The nanobody described here covers a patch of an iron chaperone from Bacilli made up of a long loop, the end of the helix before it, and neighbouring strands. The patch mixes aromatic side chains, charged groups and exposed backbone.

Target sequence: MDNKLEFTTIEEYITQAPAETKAVLQKIRETIQAAVPEATEKISYQMPTFYFEGNLVHFAVAKNHYGFYPAPSGITAVEAKLGKYKYSKGAVQFPINEEVPYDLIREMTLFRLAENKQKAAEKLAKKKKK

Starting nanobody sequence: QVQLVESGGGLVQAGGSLRLSCAASGFTFSPDNVWWYRQAPGKEREWVAAINSDGSRTWYADSVKGRFTISRDNAKNTVYLQMNSLKPEDTAVYYCNVLRIVGPYVLEDYWGQGTQVTVSA

This is the structural model for those sequences.
Amino acid sequence: MDNKLEFTTIEEYITQAPAETKAVLQKIRETIQAAVPEATEKISYQMPTFYFEGNLVHFAVAKNHYGFYPAPSGITAVEAKLGKYKYSKGAVQFPINEEVPYDLIREMTLFRLAENKQKAAEKLAKKKKK
Amino acid sequence: QVQLVESGGGLVQAGGSLRLSCAASGFTFSPDNVWWYRQAPGKEREWVAAINSDGSRTWYADSVKGRFTISRDNAKNTVYLQMNSLKPEDTAVYYCNVLRIVGPYVLEDYWGQGTQVTVSA
Repeated sequence: MDNKLEFTTIEEYITQAPAETKAVLQKIRETIQAAVPEATEKISYQMPTFYFEGNLVHFAVAKNHYGFYPAPSGITAVEAKLGKYKYSKGAVQFPINEEVPYDLIREMTLFRLAENKQKAAEKLAKKKKK
Repeated sequence: QVQLVESGGGLVQAGGSLRLSCAASGFTFSPDNVWWYRQAPGKEREWVAAINSDGSRTWYADSVKGRFTISRDNAKNTVYLQMNSLKPEDTAVYYCNVLRIVGPYVLEDYWGQGTQVTVSA
């Protein structure tokens, strides 16, 4: 059997995911969509990605966890709330056998949105002063 | 090559104390966060405590909060779990764990072999 996964959209990614993970992946996607309705969907690094003035967040499913990638600053912003979740610079893991903390995903996503908006505004301001 | 080694387990009566150590070799714990887990016979592995890379933040499972204290000495490349007021339900093999970035969006788990803690009534 051809085990090569090919996807160009988040919908295609979720369609090809293990059956038992699809509802959670869809709810992660919907959580991000609701938090940032102005973001666009894409695939980057072979992962579901949301984009607004740059890459915003990525997510994926692995054998034993969902991975969420809100950049290092997104992790730092919520570090006090991460507790039991395994995380490192720019990445946090949510175990498949546990309830995903959708409110925390929303919080990290909103932080990244504000950060990308601020960086875009600063870049525009620097252009005006040149 | 890269190893985590837990030590300090043993047999203790309820109400007693133990201090577990997790030492790393083949890498430096900084900048790594460290987690303690435990697994009792016939049960799934469960999270116990965590400490971030510089020790400025610590977290505990509700079942151990107020009794266990996680700490680290980065100069000695070691993380500790001080376990006070031990109960029979704390009986388990205790593991330390590190999750490390080894490439762009590539992460590796490192686990020790575990140390047995047995708390008698």

All structures and binding effects below are computed predictions, and none has been measured. Residues are numbered sequentially along each chain, not by an antibody scheme. Each candidate carries one swap and is compared with the parent, the best design up to that point.

In the starting model, the binder's CDR1 lies against the target loop from G83 to Y87, and CDR2 meets the helix residues E79 and A80. CDR3 follows the loop from K86 onward and reaches target Y45, M47, H58 and Y69. The binder's framework residue W47 rests on target K84.

Under D109L, predicted affinity for the target goes down sharply. In the parent, D109 of CDR3 forms a salt bridge with target K86. Leucine is of similar size but has no charge to offer the lysine, and the candidate cannot be placed on the target with confidence. The lost charge pair is the likely cause, and the starting design remains the parent.

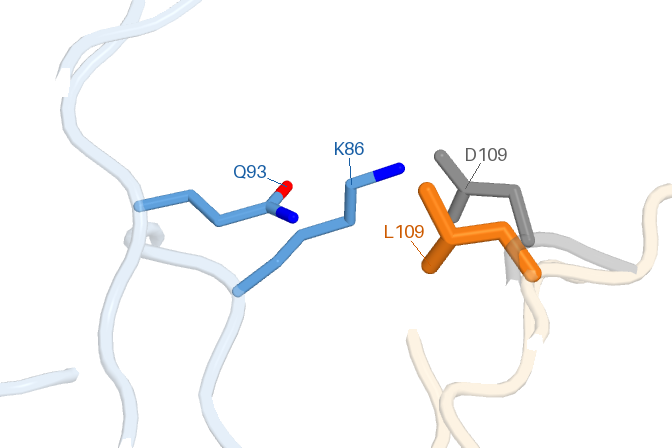
D109L laid onto the parent's pose near target K86 and Q93, with the old side chain in gray, the new one in orange and target residues in blue. The close-ups each come from a single predicted structure, whose polar contacts are dashed; a bond that most other predictions lack is treated as absent in the text.

The L99E change seems to hurt predicted binding. L99, in CDR3, packs against target K86, Y87 and Q93. Glutamate keeps contact with K86, forms a salt bridge to it and hydrogen-bonds to Q93, but no longer touches Y87. Elsewhere, binder Y37 and N97 engage K86, and I101 gains target Y87 while losing K89. Binder Y105 also loses its packing on target Y45 and M47. The new polar contacts apparently do not repay the lost nonpolar packing and the cost of partly burying a charge, and the swap is dropped.

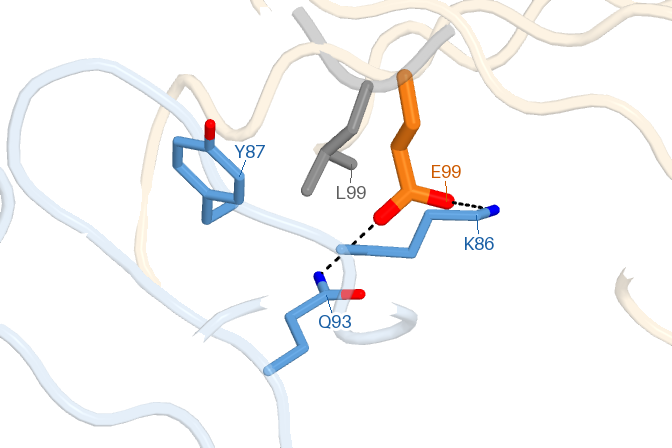
L99E with target K86, Y87 and Q93.

Variant L99F brings a large predicted loss of affinity. Phenylalanine keeps the position nonpolar, but its ring is broader and more rigid than leucine, and no reliable pose emerges. The space among target K86, Y87 and Q93 may be too tight for it. Together with the glutamate result, this suggests that the site selects for both shape and nonpolar character, so L99 stays.

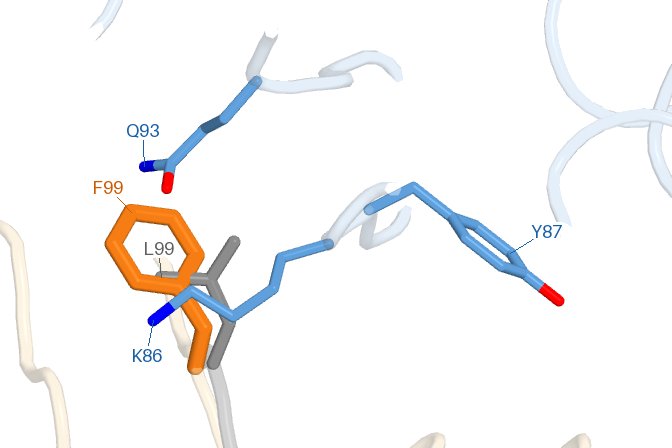
L99F laid onto the parent's pose beside target K86, Y87 and Q93.

Under Y105H, the interface with the target is predicted to become weaker. Y105 of CDR3 packs against target Y45, M47, H58 and Y69 and hydrogen-bonds to H58. Histidine is shorter and more polar, so it plausibly covers less of this largely aromatic surface and falls short of the hydrogen-bond partner. The model leaves the binding geometry uncertain, and the swap is not kept.

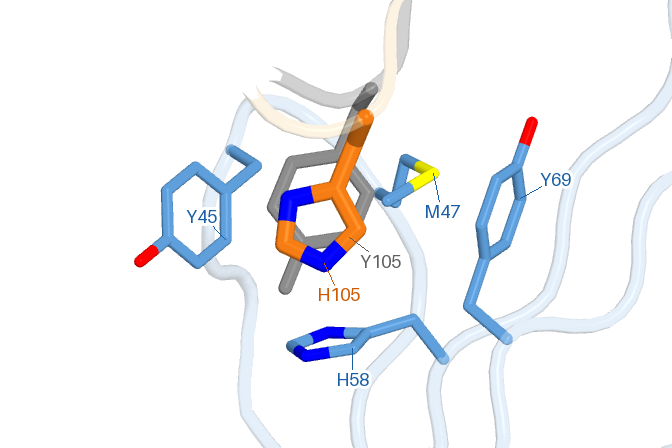
Y105H with target Y45, M47, H58 and Y69.

The Y105W mutant is expected to bind less avidly than the parent. Tryptophan offers more aromatic surface, but it is wider than tyrosine and lacks the hydroxyl that presumably reaches target H58. This candidate also has no dependable pose. An aromatic ring alone does not appear to be enough here, and tyrosine is retained.

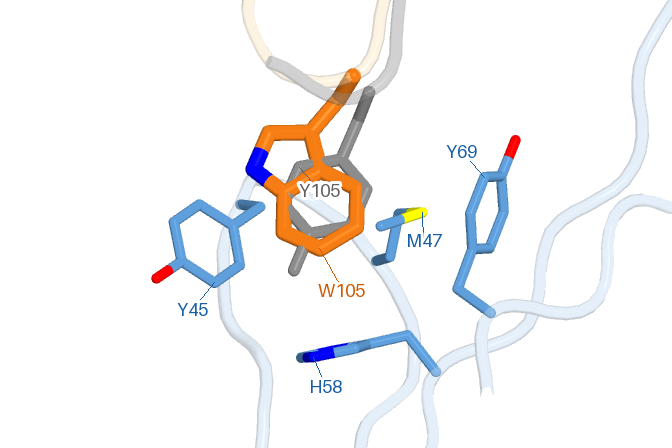
Y105W with target Y45, M47, H58 and Y69.

For N52R, predicted affinity marks a decline from the parent. N52, in CDR2, hydrogen-bonds to target E79. Arginine packs against that glutamate and forms a salt bridge with it, while binder R57 loses its own contact with E79. One reading is that the new arginine merely displaces its neighbour and crowds like charges together. An exposed salt bridge often yields little, because both partners are already well hydrated. N52 is kept.

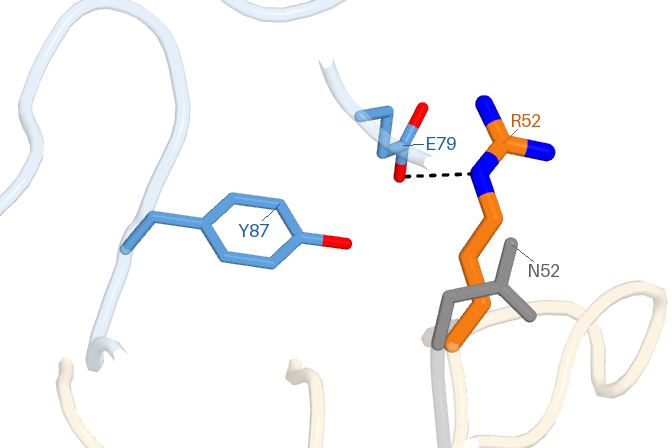
N52R with target E79 and Y87.

Under W35N, computed affinity falls steeply. Binder W35, in CDR1, lies along target Y85, K86 and Y87 and donates a hydrogen bond to the backbone of G83. Asparagine can also donate hydrogen bonds, but it has neither the reach nor the broad face of the indole ring. The candidate fails to settle into a convincing pose, probably because a central piece of packing is gone, and the parent is unchanged.

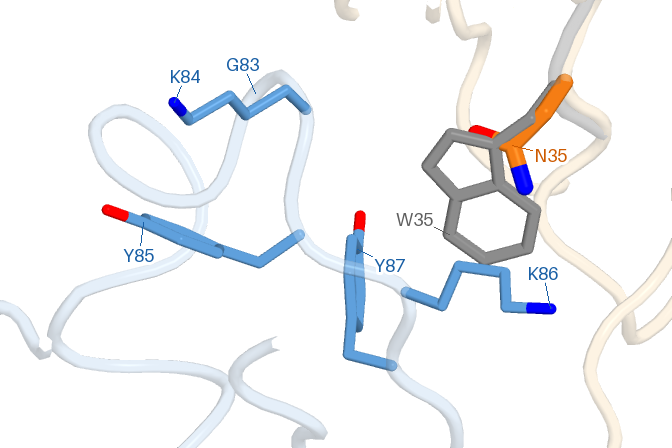
W35N laid onto the parent's pose along the target loop from G83 to Y87.

The F29I change seems to do essentially nothing to predicted binding. Neither phenylalanine nor isoleucine makes a stable contact with the target from this CDR1 position. Binder Y37 picks up a contact with target K86, without evident benefit. A nonpolar exchange away from the interface appears to be tolerated, but it offers no advantage and is not carried forward.

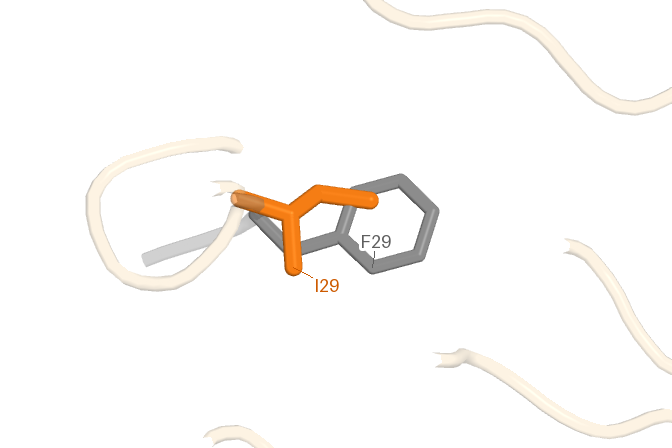
F29I, with no target residue close enough to be drawn.

Variant Y105D gives a large loss in predicted affinity. Aspartate removes the ring that lies against target Y45, M47, H58 and Y69 and leaves a short, charged group in its place. The model finds no trustworthy arrangement for the complex. The drop exceeds those for histidine and tryptophan, as might be expected if the site favors a neutral ring, and the swap is discarded.

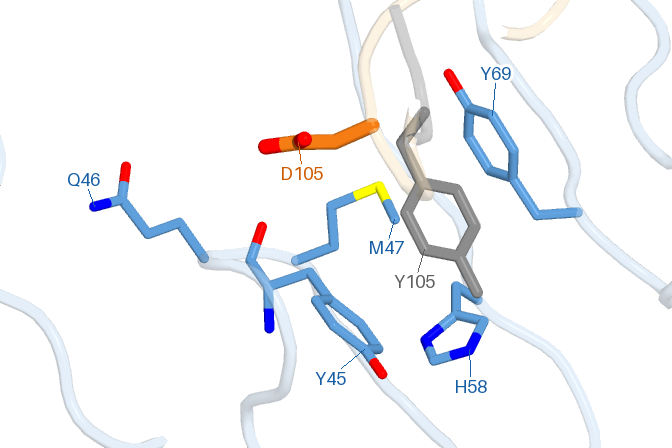
Y105D with target Y45, M47, H58 and Y69.

Under N33S, the modelled interface becomes stronger. N33, in CDR1, packs on target Y87 and hydrogen-bonds to its backbone. Serine keeps the packing, and its hydrogen bond goes to the Y87 side chain instead. The smaller residue may sit more comfortably against the tyrosine, although so modest a change in contacts does not establish the reason. The N33S candidate becomes the parent.

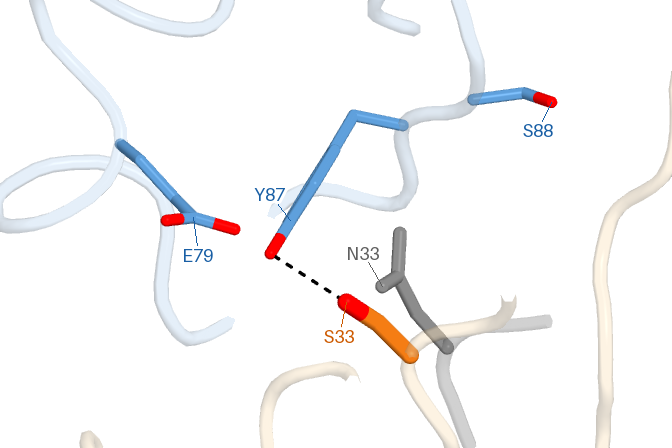
N33S with target E79, Y87 and S88.

The S33R mutant is predicted to bind far less avidly than this new parent. A long, charged side chain replaces the compact serine that touches and hydrogen-bonds to target Y87, and the pose becomes uncertain. Target E79 is nearby, but any attraction to it does not rescue the candidate. The order of serine, then asparagine, then arginine suggests that room is limited here, and S33 stays.

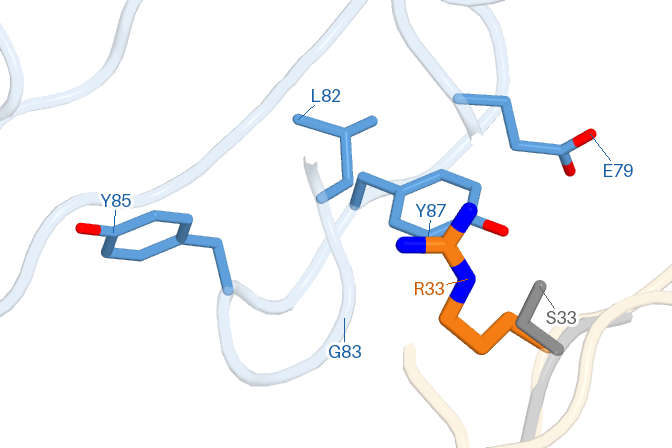
S33R laid onto the parent's pose near target E79, L82, G83, Y85 and Y87.

For Y105R, the prediction is a steep decline in affinity from the parent. Arginine still packs on target Y45, M47 and Y69 and still hydrogen-bonds to H58, losing only the packing against that histidine. The contacts alone therefore do not explain the size of the effect. A flexible, charged chain may pay a heavy price for shedding water at a site suited to a rigid, neutral ring. The parent keeps its tyrosine.

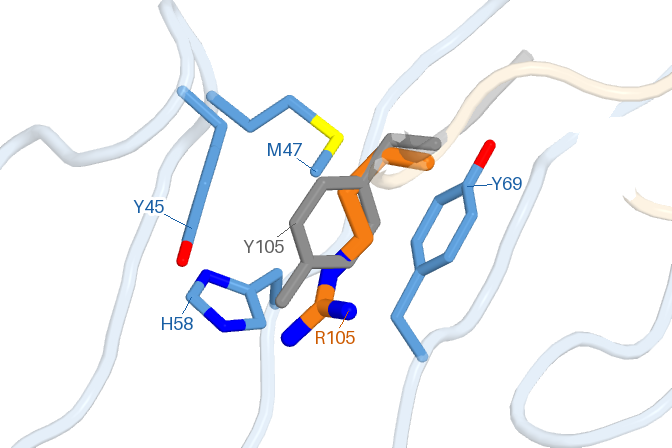
Y105R with target Y45, M47, H58 and Y69.

Under A50H, predicted affinity goes down by a wide margin. A50, in CDR2, only grazes target G83, which might suggest room for something larger. With histidine there, however, the binder has no well-defined placement. The ring probably crowds the target backbone or the binder's own neighbouring side chains, so a residue with little contact can still matter by being small. Alanine is retained.

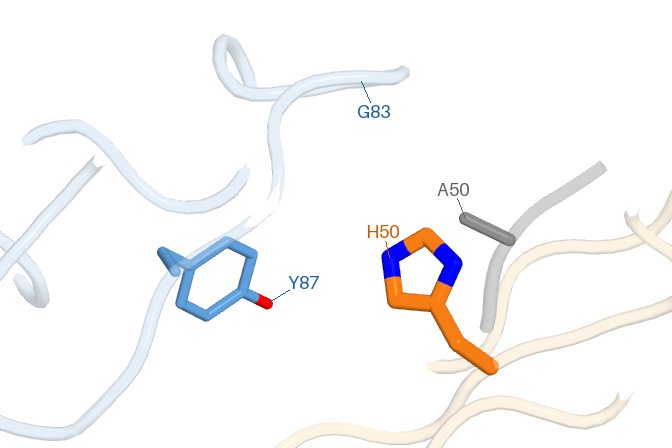
A50H with target G83 and Y87.

The R57L change seems to help predicted binding greatly. In the current parent, R57 of CDR2 forms a salt bridge with target E79 and packs on A80. Leucine gives up the charge pair and packs against both residues. New hydrogen bonds also appear in CDR3, from binder N97 to target K86 and from the backbone of binder I101 to target S88. A compact nonpolar side chain plausibly suits the alanine and the methylene groups of the glutamate, and it may let the whole binder seat better. This candidate, carrying N33S+R57L, becomes the parent.

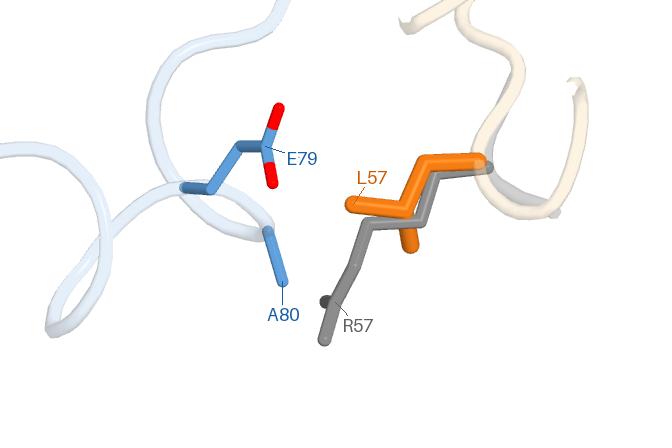
R57L with target E79 and A80.

Variant W35D leads to a large predicted affinity loss. Aspartate makes no lasting contact with the target, so the packing on Y85, K86 and Y87 and the hydrogen bond to the G83 backbone all disappear. Binder S33 shifts its hydrogen bond to the backbone of target Y87, and binder W59 gains a contact with E79. The hydrogen bonds that N97 and I101 gained with R57L are lost. As with asparagine, a small polar residue seems unable to replace the indole, which may also hold the neighbouring contacts in register. W35 stays.

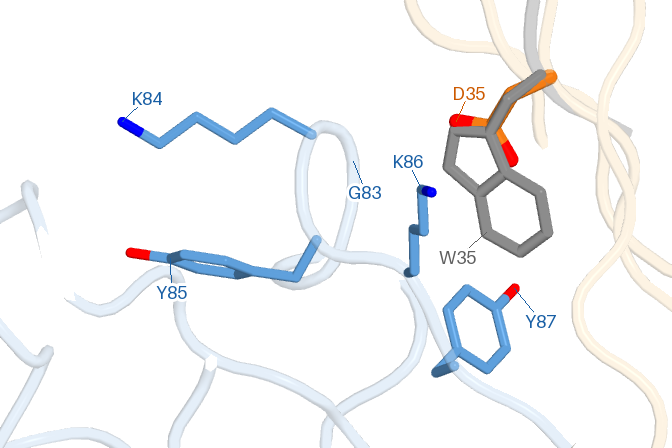
W35D with the target loop from G83 to Y87.

Under L107F, the interface is expected to become weaker. In the parent, L107 of CDR3 packs on target Y69 and A91. Phenylalanine keeps both contacts and adds target S88, but the backbone hydrogen bond from binder I101 to S88 is lost. The larger ring may nudge CDR3 away from the target loop, at a cost that its extra packing does not cover. The swap is not adopted.

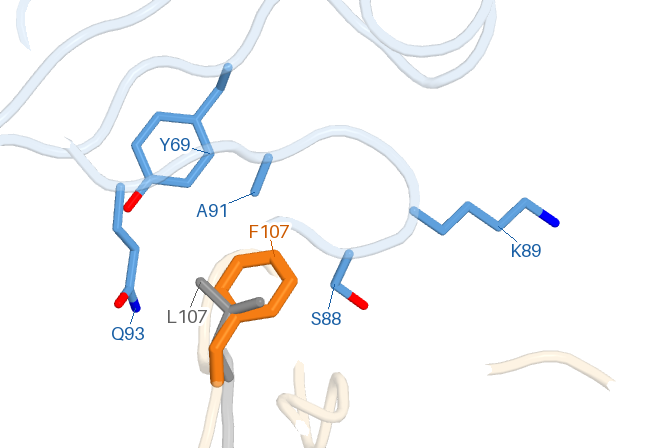
L107F with target Y69, S88, K89, A91 and Q93.

The best design overall is N33S+R57L. It is predicted to bind far better than the starting nanobody, and its interface is modelled with confidence.

Final nanobody sequence: QVQLVESGGGLVQAGGSLRLSCAASGFTFSPDSVWWYRQAPGKEREWVAAINSDGSLTWYADSVKGRFTISRDNAKNTVYLQMNSLKPEDTAVYYCNVLRIVGPYVLEDYWGQGTQVTVSA

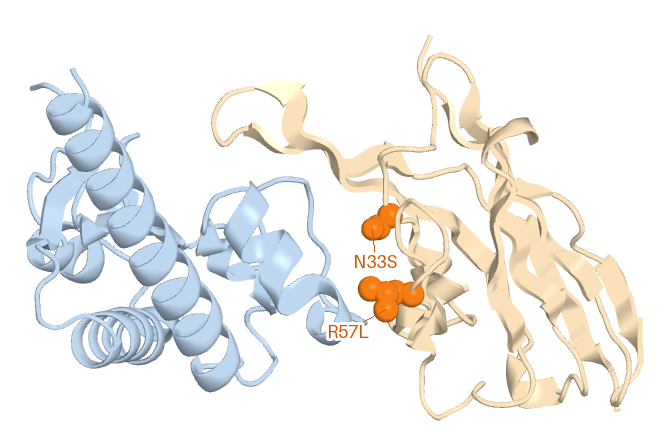
The final complex, with the target in pale blue, the binder in pale orange and the side chains changed by N33S+R57L as orange spheres.

The predictions favor a binder that fits closely along the target loop from G83 to K89. Binder W35 supplies a broad ring and a hydrogen bond to the target backbone, L99 a medium-sized aliphatic side chain, and S33 a small polar group beside target Y87. An acidic residue at binder position 109 is favored as the partner for target K86. On the target patch formed by Y45, M47, H58 and Y69, tyrosine at binder position 105 outperforms every alternative tried, and leucine is preferred to phenylalanine at nearby 107. Over target E79 and A80, the models favor nonpolar packing from L57. Binder W47, W59, N97 and I101 also make contacts in the final model, but none is varied in these candidates.

The predictions argue against extra bulk at binder positions 33, 50, 99 and 107, small polar residues at 35, and charge at 99 or 105. They also give no support to pairing target E79 with an arginine at 52 or 57. On this surface, a good fit appears to count for more than an added salt bridge.